Designing a minibinder for a nickel transport protein

How can a small protein grip a surface of β-strands and loops where greasy side chains, charges and backbone hydrogen-bonding groups lie close together? That is the problem posed by this nickel transport protein from Kryptobacter tengchongensis. All structures here are computed, and every effect comes from comparing modelled interfaces, not from measurement.

Target: MRVKFKKVLNQRLEIILFKNPFSLKIGDEVEAQVLFEGKPLVNKTVMLYSLVQGKVFEQDVKTDKNGVAKFKINNSGFHLIRLVHLRRCEKCSDADWESFWASFSFEIQQR

Starting binder: NNKLIKIKMRIYSNIPGRYGELEIPPDGETKEVELELSIYDDGKLIRYDDKIYKLDEEVFNAFKAKGYDDEDAQKLVDFIRSKL

All mutations are in the binder. Each variant is built on the reference, the best design so far, and its mutations are kept only if it ranks higher.

Binder loop residue Tyr68 rests on target Val84, Leu86 and Ser99, hydrogen-bonding to the serine. How should Tyr68Met rank against the reference?

Prediction: Below it. The binder shifts, and methionine only grazes Val84 and Leu86, probably missing both the ring's breadth and its hydroxyl.

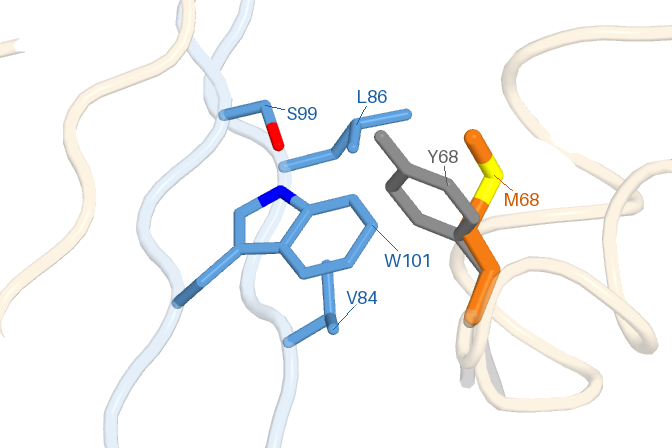
Tyr68Met, with the old side chain gray, the new one orange, and target Val84, Leu86, Ser99 and Trp101 blue. Here and below, any dashes link polar atoms that lie close in one sampled model; the discussion ignores those that don't recur across predictions.

Binder loop residue Ile15 just brushes target Ser103. Could Ile15Leu cost some grip?

Prediction: No, the grip stays about the same. Leucine meets target Phe100, Trp101 and Ala102 and pairs its backbone with Trp101 and Ser103, yet these contacts bring no evident gain.

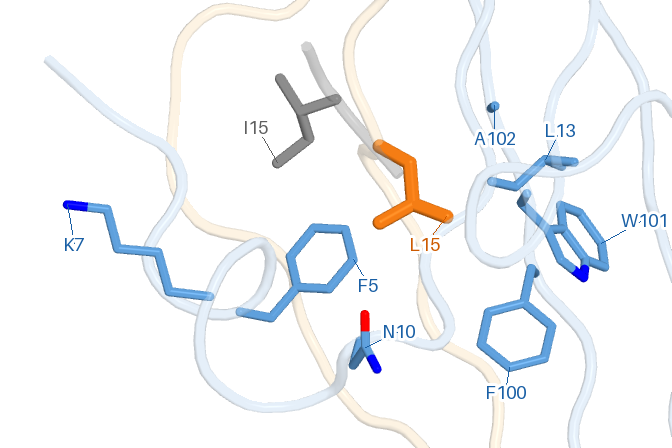
Ile15Leu with target Leu13, Phe100, Trp101 and Ala102.

The binder's second-strand Tyr19 and Glu23 make no steady target contact, while loop residue Asp69 forms a salt bridge with target Lys44. Is Tyr19Trp/Glu23Asp/Asp69Val a stronger binder?

Prediction: No, roughly equivalent. In a shifted pose, tryptophan reaches target Tyr49, Leu51, Phe78 and Leu80, and valine meets Thr45 and Met47. New packing may offset the lost salt bridge and loosened Tyr68.

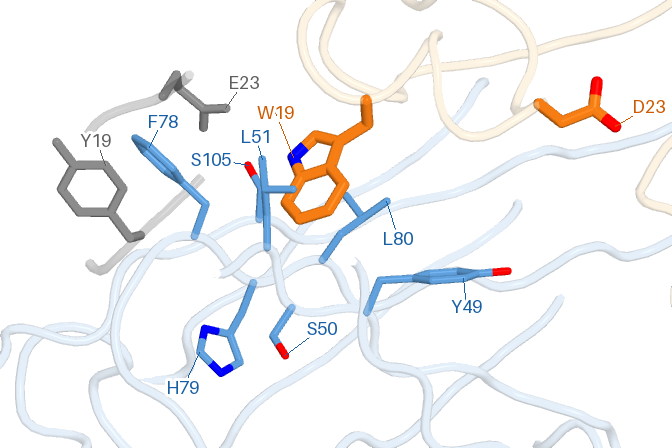
Tyr19Trp and Glu23Asp with target Tyr49, Leu51, Phe78 and Leu80, the old binder overlaid on the new pose.

Binder Tyr19 and its strand neighbour Glu21 lack steady target contacts, whereas Tyr68 covers target Val84, Leu86 and Ser99. Does Tyr19Phe/Glu21Met/Tyr68Ala tighten or loosen the complex?

Prediction: It loosens it greatly. The binder moves, phenylalanine finds target Trp101, and alanine scarcely reaches Val84 and Leu86. Losing Tyr68 is a likely contributor, given the methionine result.

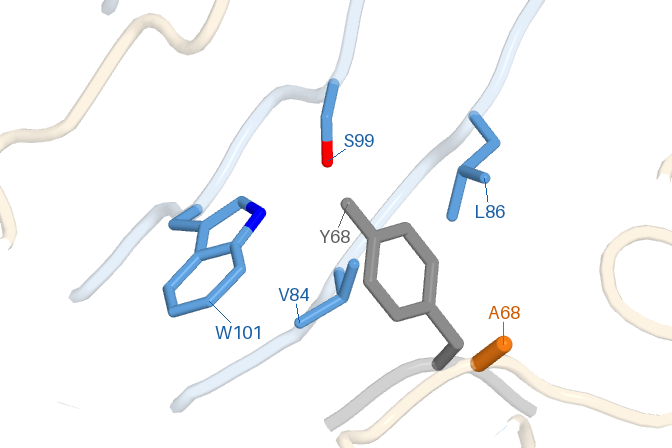
Tyr68Ala with target Val84, Leu86, Ser99 and Trp101.

The binder's first-strand Lys8 lies against target Asp94 and Ala95. In its second helix, Asp72 bonds to target Lys44 and the Leu86 backbone, and Phe79 rests on Arg88, Asp96 and Trp97. Does binding survive Lys8Thr/Asp72Phe/Phe79Leu intact?

Prediction: No, it weakens severely. No reliable pose emerges. Phenylalanine cannot supply Asp72's polar bonds, but the blame cannot be apportioned.

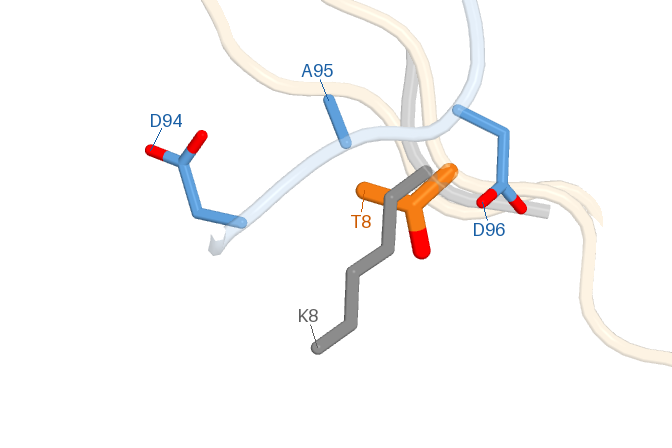
Lys8Thr with target Asp94, Ala95 and Asp96.

The binder's first-strand Tyr12 lies over target Glu98 and Phe100, hydrogen-bonds to Glu98, and pairs its backbone with Ser99 and Trp101. Does binding get worse or better with Tyr12Arg?

Prediction: Much worse, most likely. The binder shifts and arginine makes only glancing contacts, including one with the target's own Arg12. A flat ring probably suits this surface better than a flexible cation.

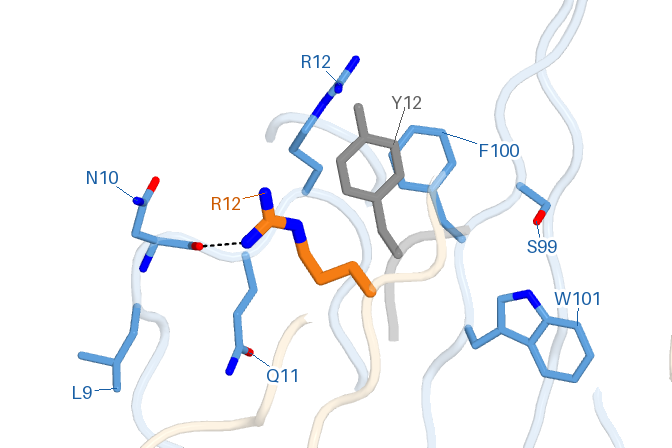
Tyr12Arg with target Arg12, Ser99, Phe100 and Trp101.

Binder Lys8 pairs its backbone with target Asp96 and Trp97, Glu23 has no steady partner, and Phe79 touches Arg88, Asp96 and Trp97. Where should Lys8Glu/Glu23Asp/Phe79Ile rank?

Prediction: Below the reference. The pose changes, glutamate loses the pairing, and isoleucine keeps only Trp97. Repulsion between the glutamate and the target's aspartates may contribute.

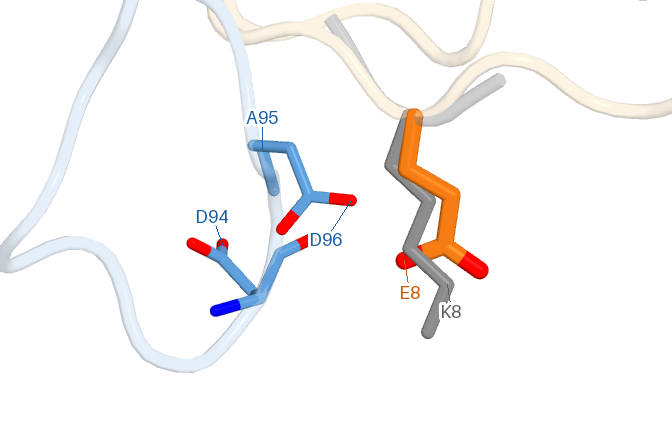
Lys8Glu with target Asp94, Ala95 and Asp96.

Binder loop residue Asn14 touches target Gln11 and Ala102, Asp72 engages Lys44 and Leu86, and Phe79 leans on Arg88, Asp96 and Trp97. Could Asn14Arg/Asp72Glu/Phe79Ile cost some grip?

Prediction: Yes, the grip loosens. In a shifted pose, glutamate preserves Asp72's bonds, but arginine keeps only a backbone link to target Trp101, and isoleucine touches only Trp97. Thinner packing is a plausible cause.

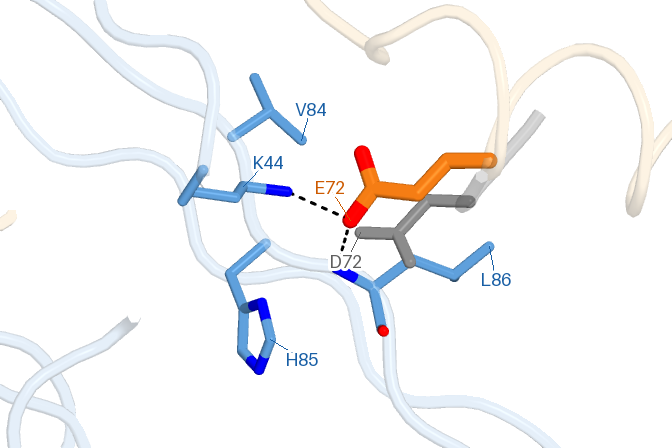
Asp72Glu with target Lys44, Val84, His85 and Leu86.

The binder's first-strand Met9 sits against target Trp97 and Ser99. Is Met9Ile a stronger binder?

Prediction: Yes, stronger, and it becomes the reference. Isoleucine keeps both partners, binder Pro25 reaches target Trp101, and binder Glu32 no longer crowds the like-charged target Asp94. A β-branched side chain may steady the strand.

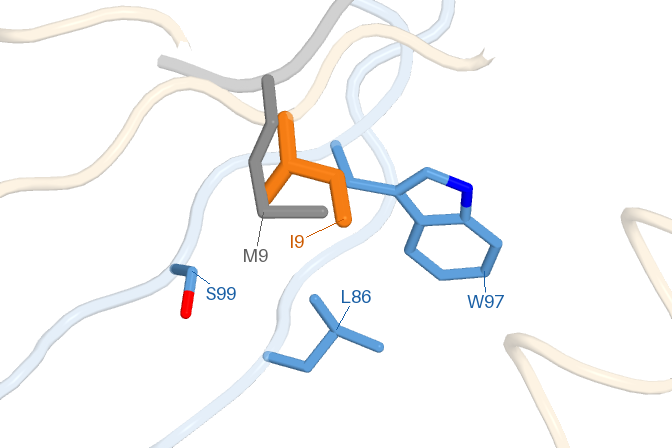
Met9Ile with target Leu86, Trp97 and Ser99.

The binder's second-strand Leu22 touches target Tyr49 and Arg82, Tyr68 now also reaches Trp101, and helical Leu76 contacts Leu86 and Trp97. Does Leu22Phe/Tyr68Arg/Leu76Ile tighten or loosen the complex?

Prediction: It loosens it. The binder moves, phenylalanine has no steady partner, arginine retains only Trp101, and isoleucine only Leu86. All three lose packing, so the cost may be shared.

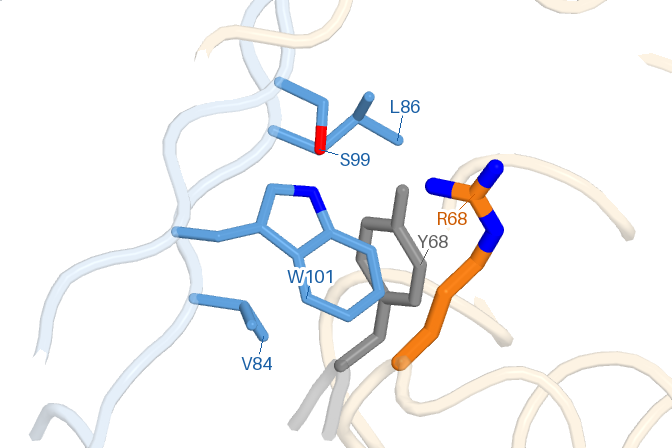
Tyr68Arg with target Val84, Leu86, Ser99 and Trp101.

Binder Phe79 still lies against target Arg88, Asp96 and Trp97. Does binding survive Phe79Asp intact?

Prediction: Yes, essentially unchanged. Aspartate forms a salt bridge with Arg88 and a hydrogen bond to Trp97, apparently compensating for the ring.

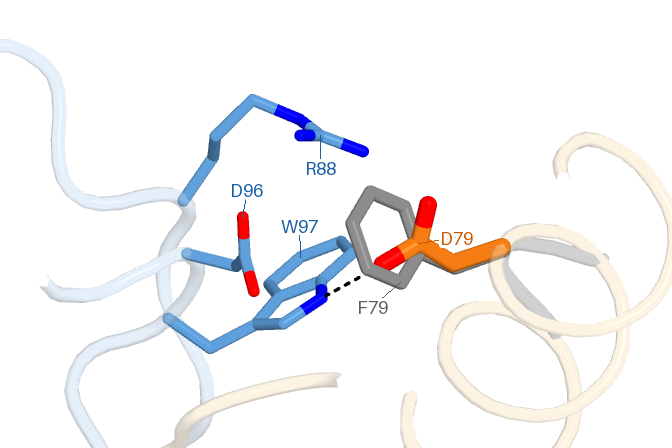
Phe79Asp with target Arg88, Asp96 and Trp97.

The binder's first-strand Arg10 forms a salt bridge with target Asp94 and pairs its backbone with Trp97 and Ser99. Does binding get worse or better with Arg10Gln?

Prediction: Most likely neither. The strand slides by two residues, so glutamine pairs with target Ser99 and Trp101 and touches Phe100, while binder Lys6 pairs with Asp96. The two alignments seem comparably good.

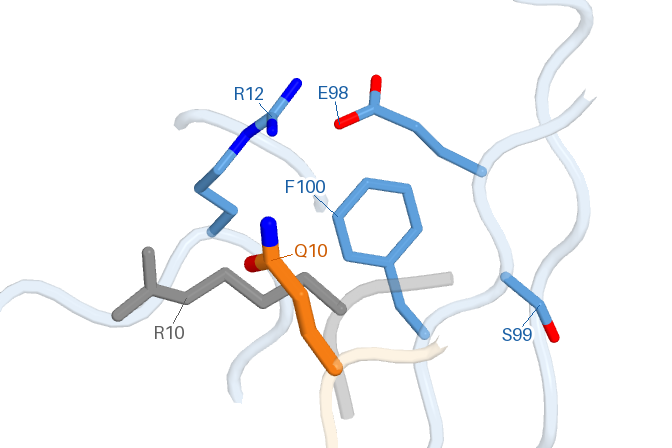
Arg10Gln with target Glu98, Ser99 and Phe100, the old binder overlaid on the new pose.

The binder's fourth-strand Arg47 has no lasting target contact. How should Arg47Tyr rank?

Prediction: About level with the reference. The pose shifts, but tyrosine likewise finds no partner, which probably explains the indifference.

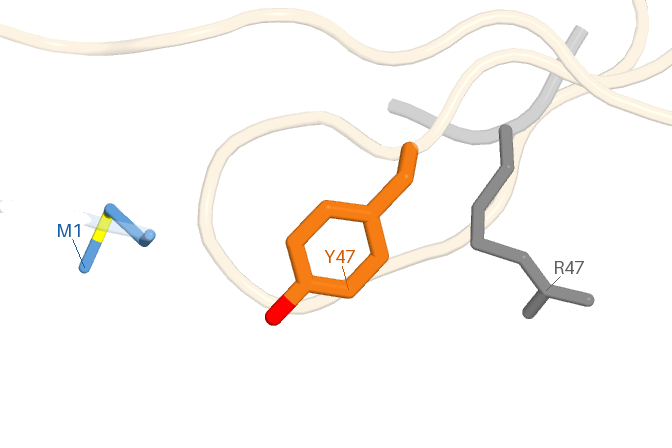
Arg47Tyr with target Met1.

Binder Arg10 bridges to target Asp94, loop residue Asp56 has no steady partner, and Phe79 meets Arg88, Asp96 and Trp97. Could Arg10Gln/Asp56Asn/Phe79Asp cost some grip?

Prediction: No, the grip tightens, and all three mutations enter the reference. The strand slides again, Asp79 bonds to target Arg88 and Trp97, and Asn56 stays unengaged. Arg10Gln and Phe79Asp are each neutral alone and Asp56Asn is untested alone, so none can claim the gain.

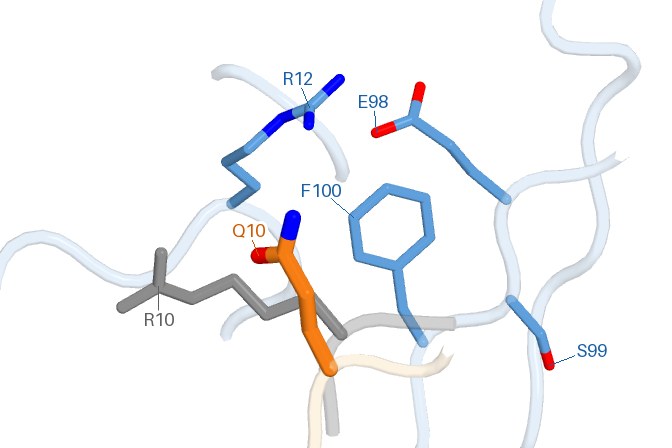
Arg10Gln with target Arg12, Glu98, Ser99 and Phe100, the old binder overlaid on the new pose.

The binder's second-strand Pro25 now lacks steady target contact. Is Pro25Tyr a stronger binder?

Prediction: Yes, stronger, and it becomes the reference. Tyrosine has no steady contact either, but the pose adjusts so that binder Leu37 meets target Trp101 and Tyr68 hydrogen-bonds to it, while some other hydrogen bonds go. The effect seems indirect, perhaps because removing proline frees the strand.

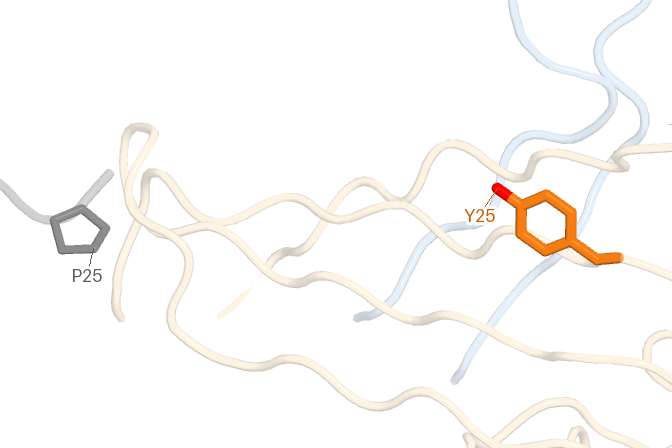
Pro25Tyr, the old binder overlaid on the new pose, with no target residue near enough to draw.

Binder loop residue Leu4 grazes target Asp96, first-strand Ile11 grazes Trp101, and Leu76 nestles against Leu86 and Trp97. Does Leu4Tyr/Ile11Ser/Leu76Glu tighten or loosen the complex?

Prediction: It loosens it drastically, leaving no trustworthy pose. A charge against that greasy patch is a plausible culprit, though serine could also destabilize the strand.

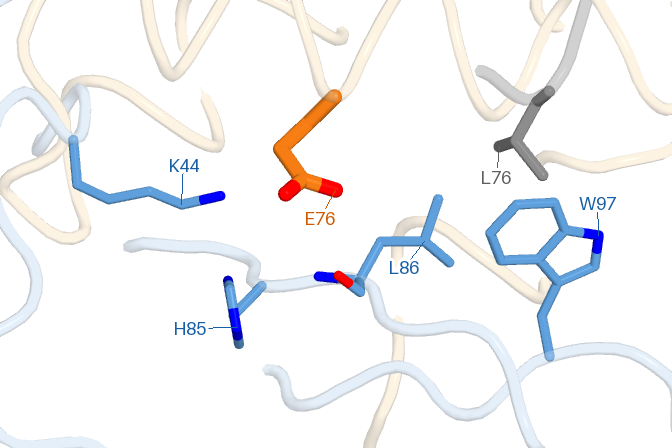
Leu76Glu with target Lys44, His85, Leu86 and Trp97, the variant overlaid on the earlier pose.

The best design overall carries Met9Ile/Arg10Gln/Pro25Tyr/Asp56Asn/Phe79Asp. It is predicted to bind far better than the start, with a confidently modelled interface.

Final binder: NNKLIKIKIQIYSNIPGRYGELEIYPDGETKEVELELSIYDDGKLIRYDDKIYKLNEEVFNAFKAKGYDDEDAQKLVDDIRSKL

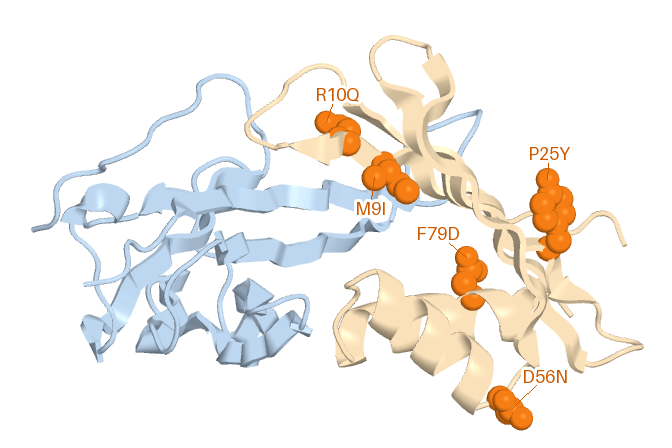
The final complex, with the target pale blue, the binder pale orange and mutated side chains as orange spheres.

What does this target want? The predictions favor a binder strand paired backbone to backbone with target Asp96 through Ser103, using binder positions 6, 8, 10 and 12. Isoleucines at 7 and 9 cover target Trp97, Ser99 and Trp101, Lys8 complements Asp94, and an aromatic ring at 12 lies against Phe100.

Alongside the strand, they favor Tyr68, with its ring on target Val84 and Leu86 and its hydroxyl near Ser99 and Trp101, and a hydrophobic Leu76 against Leu86 and Trp97. Acids at binder 69 and 72 face target Lys44, though the first appears replaceable. Position 79 accepts a ring or an aspartate beside target Arg88, and tyrosine is preferred to proline at 25.

The predictions argue against methionine at 68 and arginine at 12. More tentatively, since these come from combined mutations, avoid other replacements of Tyr68, an acid at 8 or 76, a ring at 72, and leucine or isoleucine at 79.